# Changing a nanobody against the ribonuclease P protein

The target is the protein component of ribonuclease P, a tRNA-processing enzyme, from Actinomycetota.

Target sequence: MRGEEVCLVRTIKSSREIDSLFRESRRISTSLITALIKITPEGRGQDGRVAFIAGKRMGNAPTRNRAKRVMRETVRRAGGPWPGVDVVLISNARTGSAKPRSLDAAVASLVERAGINS

The site combines a helix carrying D19, F22 and R23, a strand running from R26 to S29, and hydrophobic strand residues including L36, I53 and I90.

The binder is a 125-residue nanobody that starts as: QVQLVESGGGSVQAGGSLRLSCVASGDTSSIGVVGWFRQAPGKEREGVAALLIREGFEYYADSVKGRFTVSLDNAKNTVYLQMNSLKPEDTALYYCAARTGDRGGLINPDAYSYWGQGTQVTVSA

Backbone model:
Amino acid sequence: MRGEEVCLVRTIKSSREIDSLFRESRRISTSLITALIKITPEGRGQDGRVAFIAGKRMGNAPTRNRAKRVMRETVRRAGGPWPGVDVVLISNARTGSAKPRSLDAAVASLVERAGINS
Amino acid sequence: QVQLVESGGGSVQAGGSLRLSCVASGDTSSIGVVGWFRQAPGKEREGVAALLIREGFEYYADSVKGRFTVSLDNAKNTVYLQMNSLKPEDTALYYCAARTGDRGGLINPDAYSYWGQGTQVTVSA
């Protein structure tokens, strides 16, 4: 991989950890993105990570991949992943076509409401 | 206010199929998530599946993944749980539940404000 910024968003790799987020996390929604947020497991200390999900009902694979790509780019611009928190971002029908400025505002709102960058 | 009514439960032999229905009425426009839960005698209620309405995302517990499918019919305000390849371990009282709030995990029963009365599913060996 060239360019560390192109692949720098560290993701949640363990299916068990993702499942824990669905069971135990806070859910915070905006009009463009929904977040599930949980404290990073003790085994990772402050190494927070992000996962990106687009539901099968949102469209075909290209549409879902676009939604995930725009969310990943938005997290990178916002400085995520964030220390000590794990976040799953879930797209909706508006995510993939939203303007970058609107996506930035959505993620900033989620971060503020979650108390991540206090 | 939201009311939820489940139906479609019954008795089947292992390997069989059932489809549960959950009809929602009242102020359904505010519902963001519908979950399916089950409770076997002597056990705690557990989440089986969840459907995030606006996101179109389906979540399944590992114990049912690949066998159960959740779906929505907007015209009928009805959420379905298709249960295939049923096992005796699936025997339980099944509930649908709905939530409007942003707190709690998707399959945490405490995160859900509206509940149906439940429909019994019995799977014999």
């Amino acid at each position: 991989m060239r360019g560390e910024e192109v692949c720098l968003v560290r993701t949640i790799k363990s299916s068990r950890e993702i499942d824990s987020l669905f069971r135990e996390s806070r859910r915070i929604s905006t009009s463009l993105i929904t977040a599930l947020i949980k404290i990073t497991p003790e085994g990772r200390g402050q190494d927070g990570r992000v996962a990106f999900i687009a539901g099968k009902r949102m469209g075909n694979a290209p549409t879902r991949n676009r939604a995930k790509r725009v969310m990943r780019e938005t997290v990178r611009r916002a400085g995520g992943p964030w220390p000590g928190v794990d976040v799953v971002l879930i797209s909706n029908a508006r995510t993939g076509s939203a303007k970058p400025r609107s996506l930035d505002a959505a993620v900033a709102s989620l971060v503020e409401r979650a108390g991540i960058n206090s | 206010q939201v009311q939820l009514v489940e139906s479609g439960g019954g008795s089947v032999q292992a390997g069989g199929s059932l489809r549960l229905s959950c009809v929602a009425s009242g102020d359904t426009s505010s519902i963001g998530v519908v979950g399916w839960f089950r409770q076997a005698p002597g056990k705690e209620r557990e989440g089986v599946a969840a459907l995030l309405i606006r996101e179109g995302f389906e979540y399944y517990a590992d114990s049912v993944k690949g066998r159960f499918t959740v779906s929505l019919d907007n015209a009928k305000n009805t959420v379905y749980l298709q249960m295939n390849s049923l096992k005796p371990e699936d025997t339980a009282l099944y509930y649908c539940a709905a939530r409007t709030g942003d707190r709690g995990g998707l399959i945490n029963p405490d995160a859900y404000s509206y509940w149906g009365q439940g429909t019994q599913v019995t799977v014999s060996a």

Every structure and binding effect described here is predicted by computer, and none is measured. Numbering is sequential along each chain, without an antibody scheme. Each candidate changes binder residues in the parent, the best design so far.

## L52V, Y59N and G104R

Q: In CDR2, L52 grazes target I90 and Y59 rests on target D19 and F22. In CDR3, G104 skims target S25 to R27. What does changing all three do?

A: The candidate ranks far worse than the parent, with no reliable pose. Arginine may crowd the space glycine leaves, but no single change can be blamed.

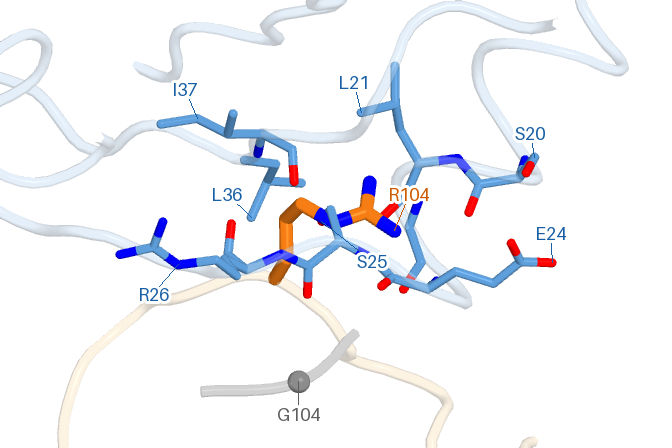
G104R overlaid on the parent's pose, with the old side chain gray, the new one orange and target residues, including S25 and R26, blue. Here and below, any dashes link polar atoms that lie close in one sampled model; only those that persist from model to model count as bonds in the text.

## L52V, D102N and G104I

Q: D102 in CDR3 pairs backbones with target R27, packs on R27 and I28, and forms salt bridges with R27 and R113. What if it becomes asparagine while the lightly engaged L52 and G104 become valine and isoleucine?

A: The combination is expected to hurt greatly. No dependable complex emerges, so lost charge and added loop bulk are only possible causes.

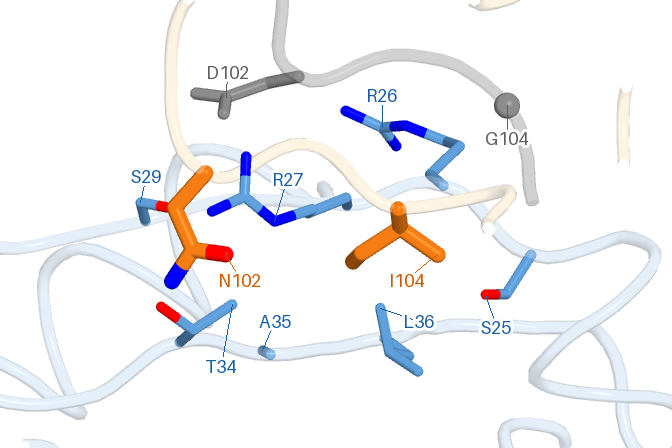
G104I and D102N overlaid on the parent's pose near target S25, R26 and R27.

## F57R, Y59N and D102G

Q: F57 in CDR2 lies against target F22 and I53, Y59 against D19 and F22, and D102 bridges to R27 and R113. How does replacing them fare?

A: It underperforms badly in silico, leaving the pose uncertain. Removing two aromatic rings and an acid plausibly weakens both hydrophobic and charged contacts.

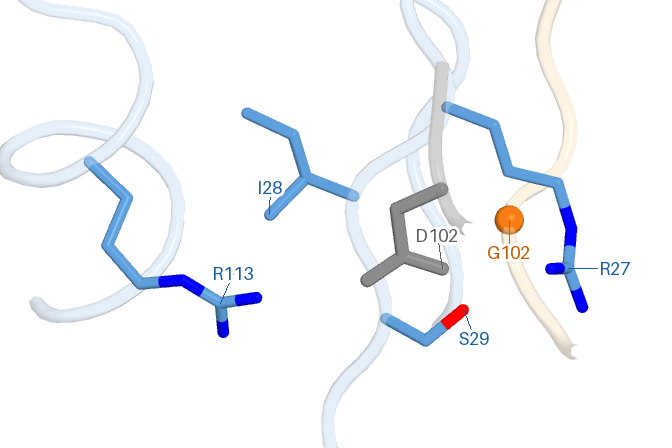
D102G overlaid on the parent's pose beside target R27, I28, S29 and R113.

## R54E, R103G and I107L

Q: R54 in CDR2 hydrogen-bonds to the backbone of target T30. In CDR3, R103 has no steady partner and I107 leans on target R23. What follows from these changes?

A: The candidate ranks about level with the parent. E54 forms a salt bridge with target R94, G103 brushes target R27, and framework K65 hydrogen-bonds to target S15, while L107 loses its contact. Gains and losses may cancel.

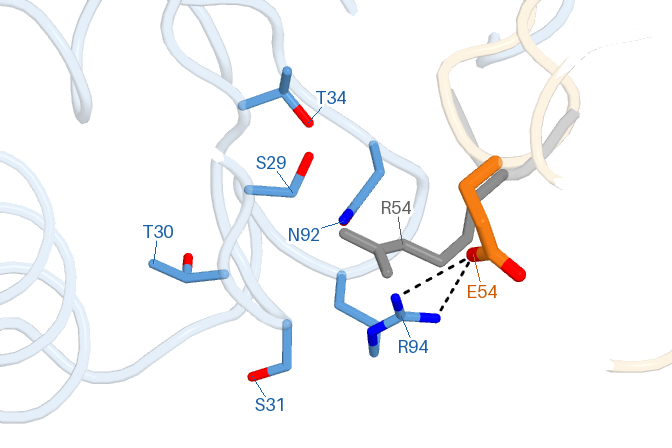
R54E with target T30, N92 and R94.

## I53T, E58A and I107L

Q: In CDR2, binder I53 has no lasting contact, while E58 forms a salt bridge with target R57. What if both change along with I107, which touches target R23?

A: This ranks worse and gives no trustworthy pose. The contacts do not reveal which change is responsible.

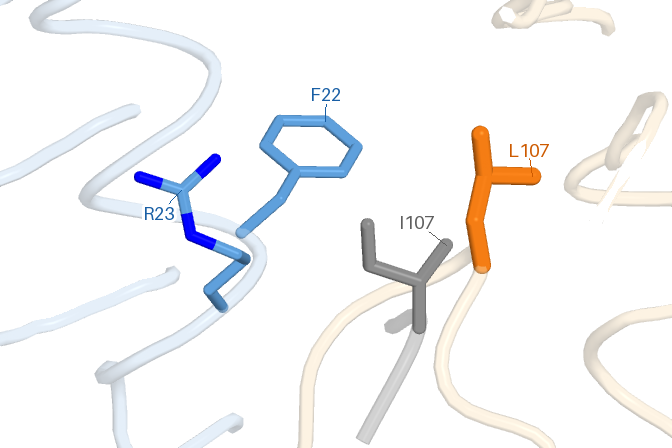
I107L with target F22 and R23.

## R54E, I107L and S113N

Q: R54 and I107 meet target T30 and R23, whereas S113 in CDR3 has no regular partner. What does this trio of changes do?

A: It is expected to make little difference. E54 again pairs with target R94, perhaps offsetting the lost contacts, and neither L107 nor N113 holds the target.

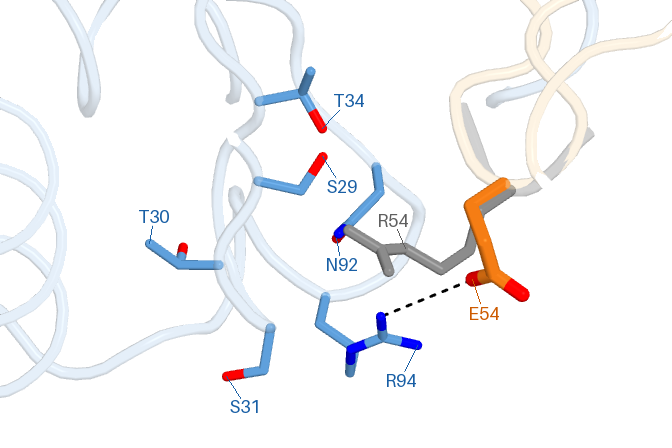
R54E among target S29, T30, S31 and R94.

## V33M, E55Y and G105Y

Q: V33 in CDR1 grazes target R27. E55 in CDR2 bridges to target R27, hydrogen-bonds to T34 and packs on T34 and I90. G105 in CDR3 pairs backbones with target S25. How do larger side chains fare?

A: They underperform in silico, without a settled pose. Crowding or the loss of E55's polar contacts could be the cause.

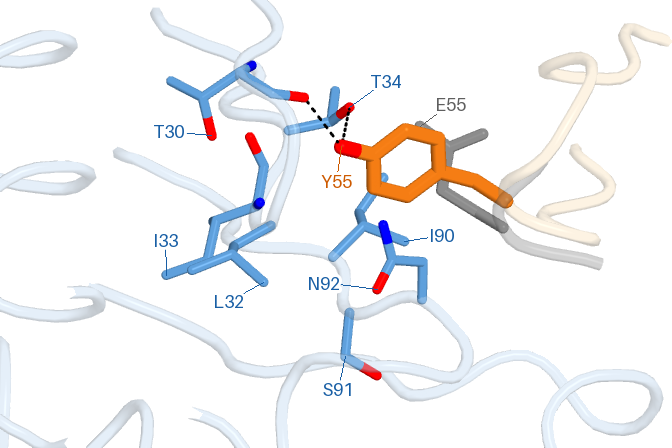
E55Y with target T34, I90, S91 and N92.

## L106R

Q: L106 in CDR3 meets target F22 through both packing and a backbone hydrogen bond. What does arginine do here?

A: This change alone is expected to hurt severely, and the binder can no longer be placed reliably. A charged group probably suits this hydrophobic contact poorly.

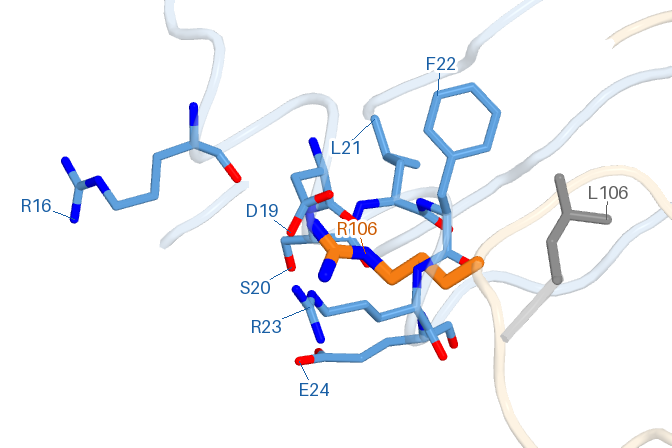
L106R overlaid on the parent's pose near target D19, F22 and R23.

## R103G

Q: R103 makes no steady contact with the target. What happens when its replacement by glycine is the only change?

A: The candidate ranks far better and becomes the parent. G103 pairs backbones with target R27, and D102 gains a hydrogen bond to the backbone of target S29. Glycine may let the loop settle along the strand while removing a positive charge near target arginines. Why it brings no gain alongside R54E and I107L is unclear.

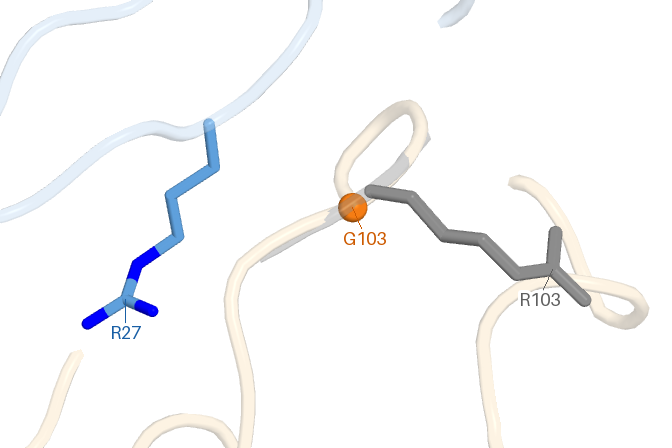
R103G beside target R27.

## S29D, F57Y and G105P

Q: Binder S29 in CDR1 has no stable contact, F57 sits on target F22, I53 and I90, and G105 bonds to the backbone of target S25. What is the effect of changing them?

A: The result ranks worse. D29 stays unengaged, Y57 loses target I90, and P105 trades its bond for packing on target R23 and E24, while Y59 picks up target D19. Proline's rigid backbone, which lacks an amide hydrogen, or tyrosine's hydroxyl may be at fault.

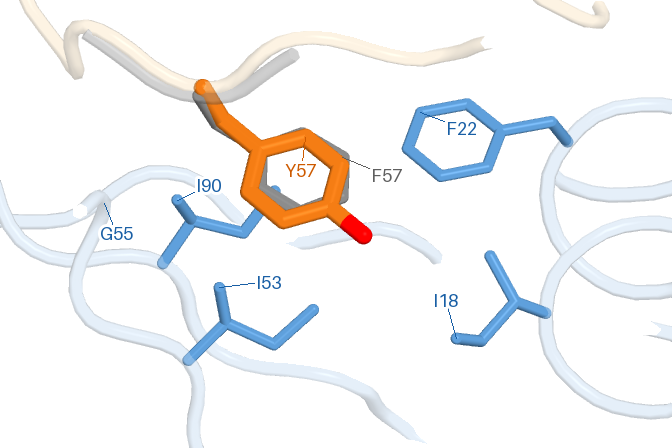
F57Y with target F22, I53 and I90.

## D102W

Q: D102 now packs on target R27 and I28, hydrogen-bonds to S29 and forms a salt bridge with R113. How does tryptophan compare?

A: It underperforms in silico. W102 lies on target F22 and R27, and the interface rearranges: binder L52 reaches F22, while Y59 leaves it for target S15. The new packing apparently cannot replace aspartate's polar anchoring.

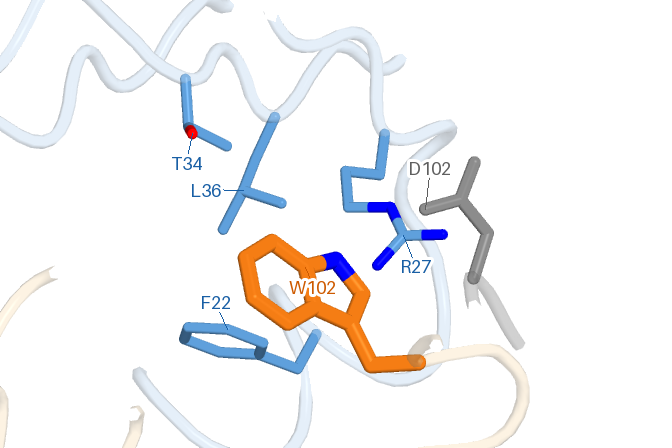
D102W near target F22 and R27, with the parent overlaid on the new pose.

## E58P, G103R and D110N

Q: E58 now bridges to target K56, G103 pairs with the backbone of target R27, and D110 in CDR3 has no steady partner. What do these replacements bring?

A: They rank far worse. P58 and N110 hold nothing, and R103 sits near the like charge of target R26. D102 takes over the R27 backbone bond but loses its I28 packing and S29 backbone bond. Repulsion fits the earlier result at position 103, though proline may contribute.

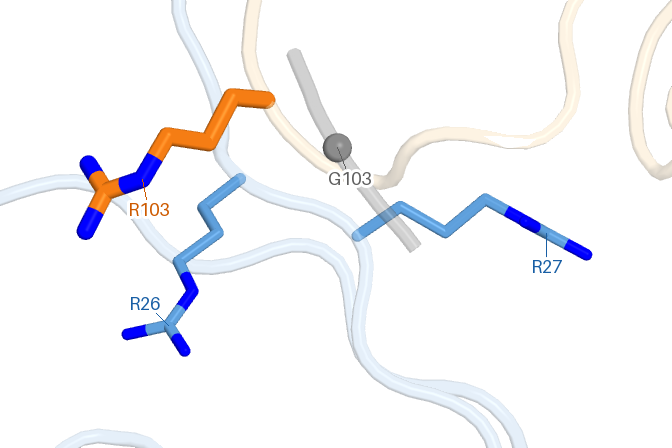
G103R with target R26 and R27.

## G56I, Y59I and G101D

Q: G56 in CDR2 skims target G55 to M58, Y59 rests on target F22, and G101 in CDR3 brushes target R27. What if they become two isoleucines and an aspartate?

A: Performance in silico is about unchanged. I56 packs on target R57, I59 keeps F22, and D101 makes a backbone hydrogen bond to R27. These gains may be offset because binder E55 loses its salt bridge to R27 and binder R99 approaches that positive charge.

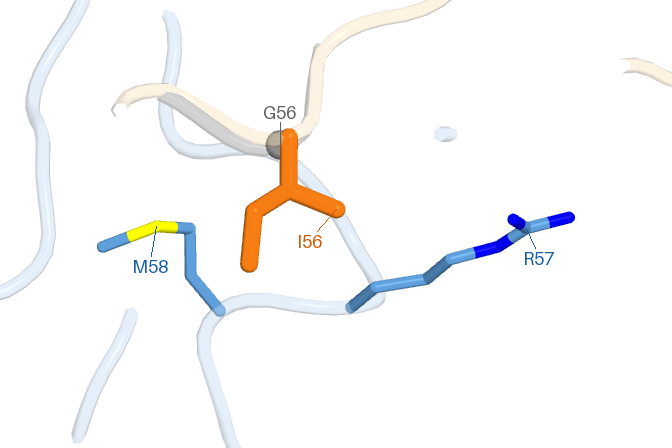
G56I with target R57 and M58.

## G32L, E58A and R99Q

Q: G32 in CDR1 and R99 in CDR3 both lightly touch target R27, while E58 pairs with target K56. How do leucine, glutamine and alanine fare in their places?

A: The candidate strongly outperforms the parent in silico and replaces it. L32 packs against target R27, Q99 hydrogen-bonds to it, and A58 only grazes target R57. E55 gains target N92 but loses its R27 salt bridge and T34 packing, and D102 stops packing on R27. Giving R27 neutral partners in place of a like charge probably helps, though no change is isolated.

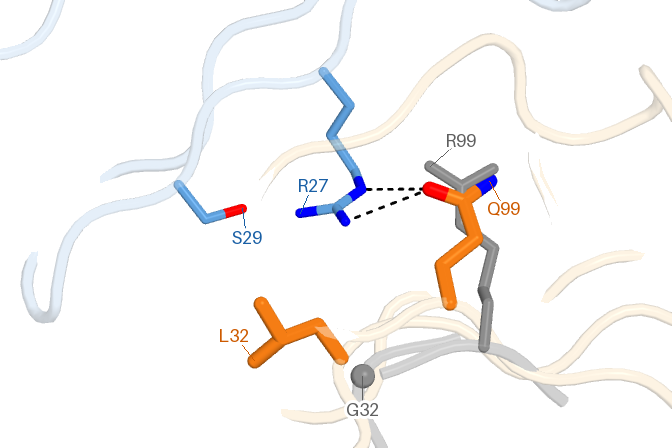
G32L and R99Q with target R27 and S29.

## L52E

Q: L52 packs against target I90. What does glutamate do in its place?

A: It is expected to hurt greatly. E52 makes only glancing contact with target R27, T34, L36 and I90. The likely cost is a charge in hydrophobic surroundings without a firm salt bridge.

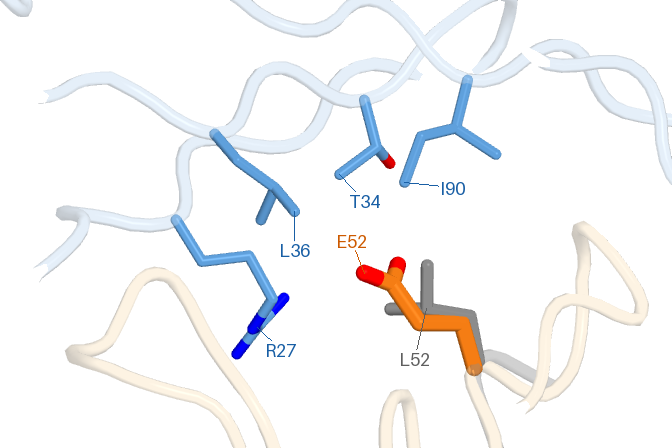
L52E among target R27, T34, L36 and I90.

## Y59R

Q: Y59 now lies on target I18 and F22 and hydrogen-bonds to D19. How does arginine compare?

A: The two rank about the same, so the parent stays. R59 keeps F22 and forms a salt bridge with D19, which may balance the lost I18 packing.

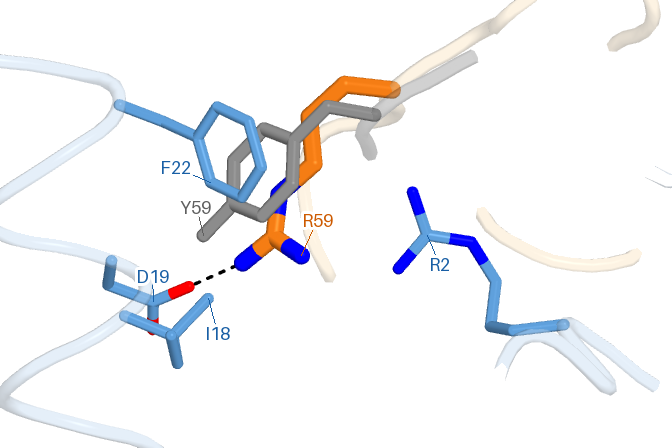
Y59R with target I18, D19 and F22.

## Y59N

Q: What if Y59, with its contacts to target I18, D19 and F22, becomes the smaller asparagine?

A: The change is expected neither to help nor to hurt, and is not kept. N59 retains only the F22 packing, suggesting that the other contacts add little.

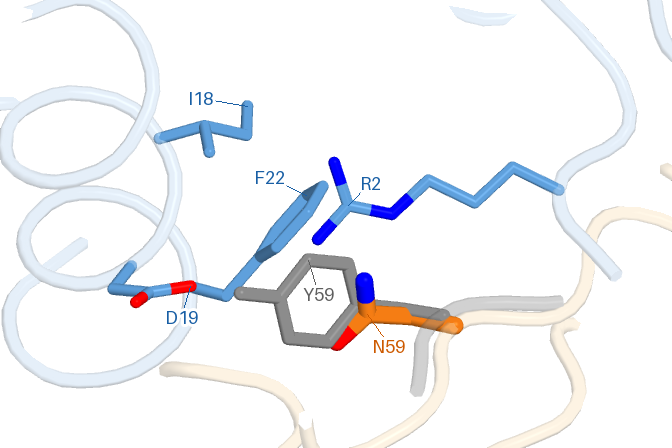
Y59N beside target I18, D19 and F22.

## The design with G32L, E58A, R99Q and R103G

The best design carries these four changes, ranks far better than the start and has a confidently predicted interface.

Final sequence: QVQLVESGGGSVQAGGSLRLSCVASGDTSSILVVGWFRQAPGKEREGVAALLIREGFAYYADSVKGRFTVSLDNAKNTVYLQMNSLKPEDTALYYCAAQTGDGGGLINPDAYSYWGQGTQVTVSA

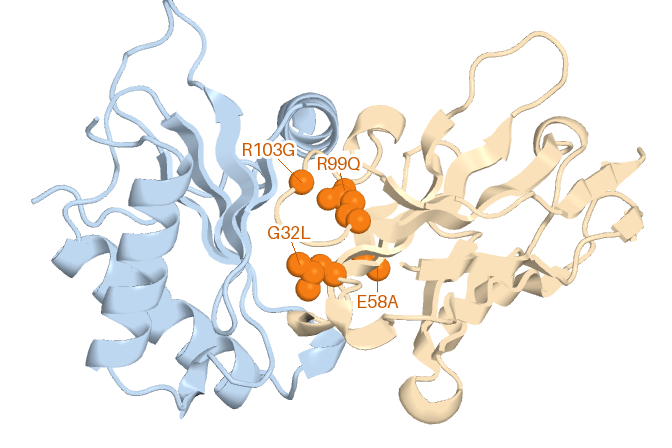
The final complex, with the target pale blue, the binder pale orange and the changed side chains as orange spheres.

The predictions favor hydrophobic side chains over target F22, L36, I53 and I90, supplied by binder L52, F57 and L106. Binder position 59 is more tolerant, accepting tyrosine, arginine or asparagine.

Along target S25 to S29, they favor a CDR3 that makes backbone hydrogen bonds, with glycine at 103, probably also at 105, and aspartate at 102 reaching target S29 and R113. Target R27 appears to suit neutral packing and hydrogen-bonding partners such as L32 and Q99, while binder E55 provides a polar contact to target T34, although these positions are tested only in combination.

For predicted binding, the things to avoid are charge in place of binder L52 or L106, a bulky ring at 102, and arginine at 103, or possibly 99, facing the target's own arginines.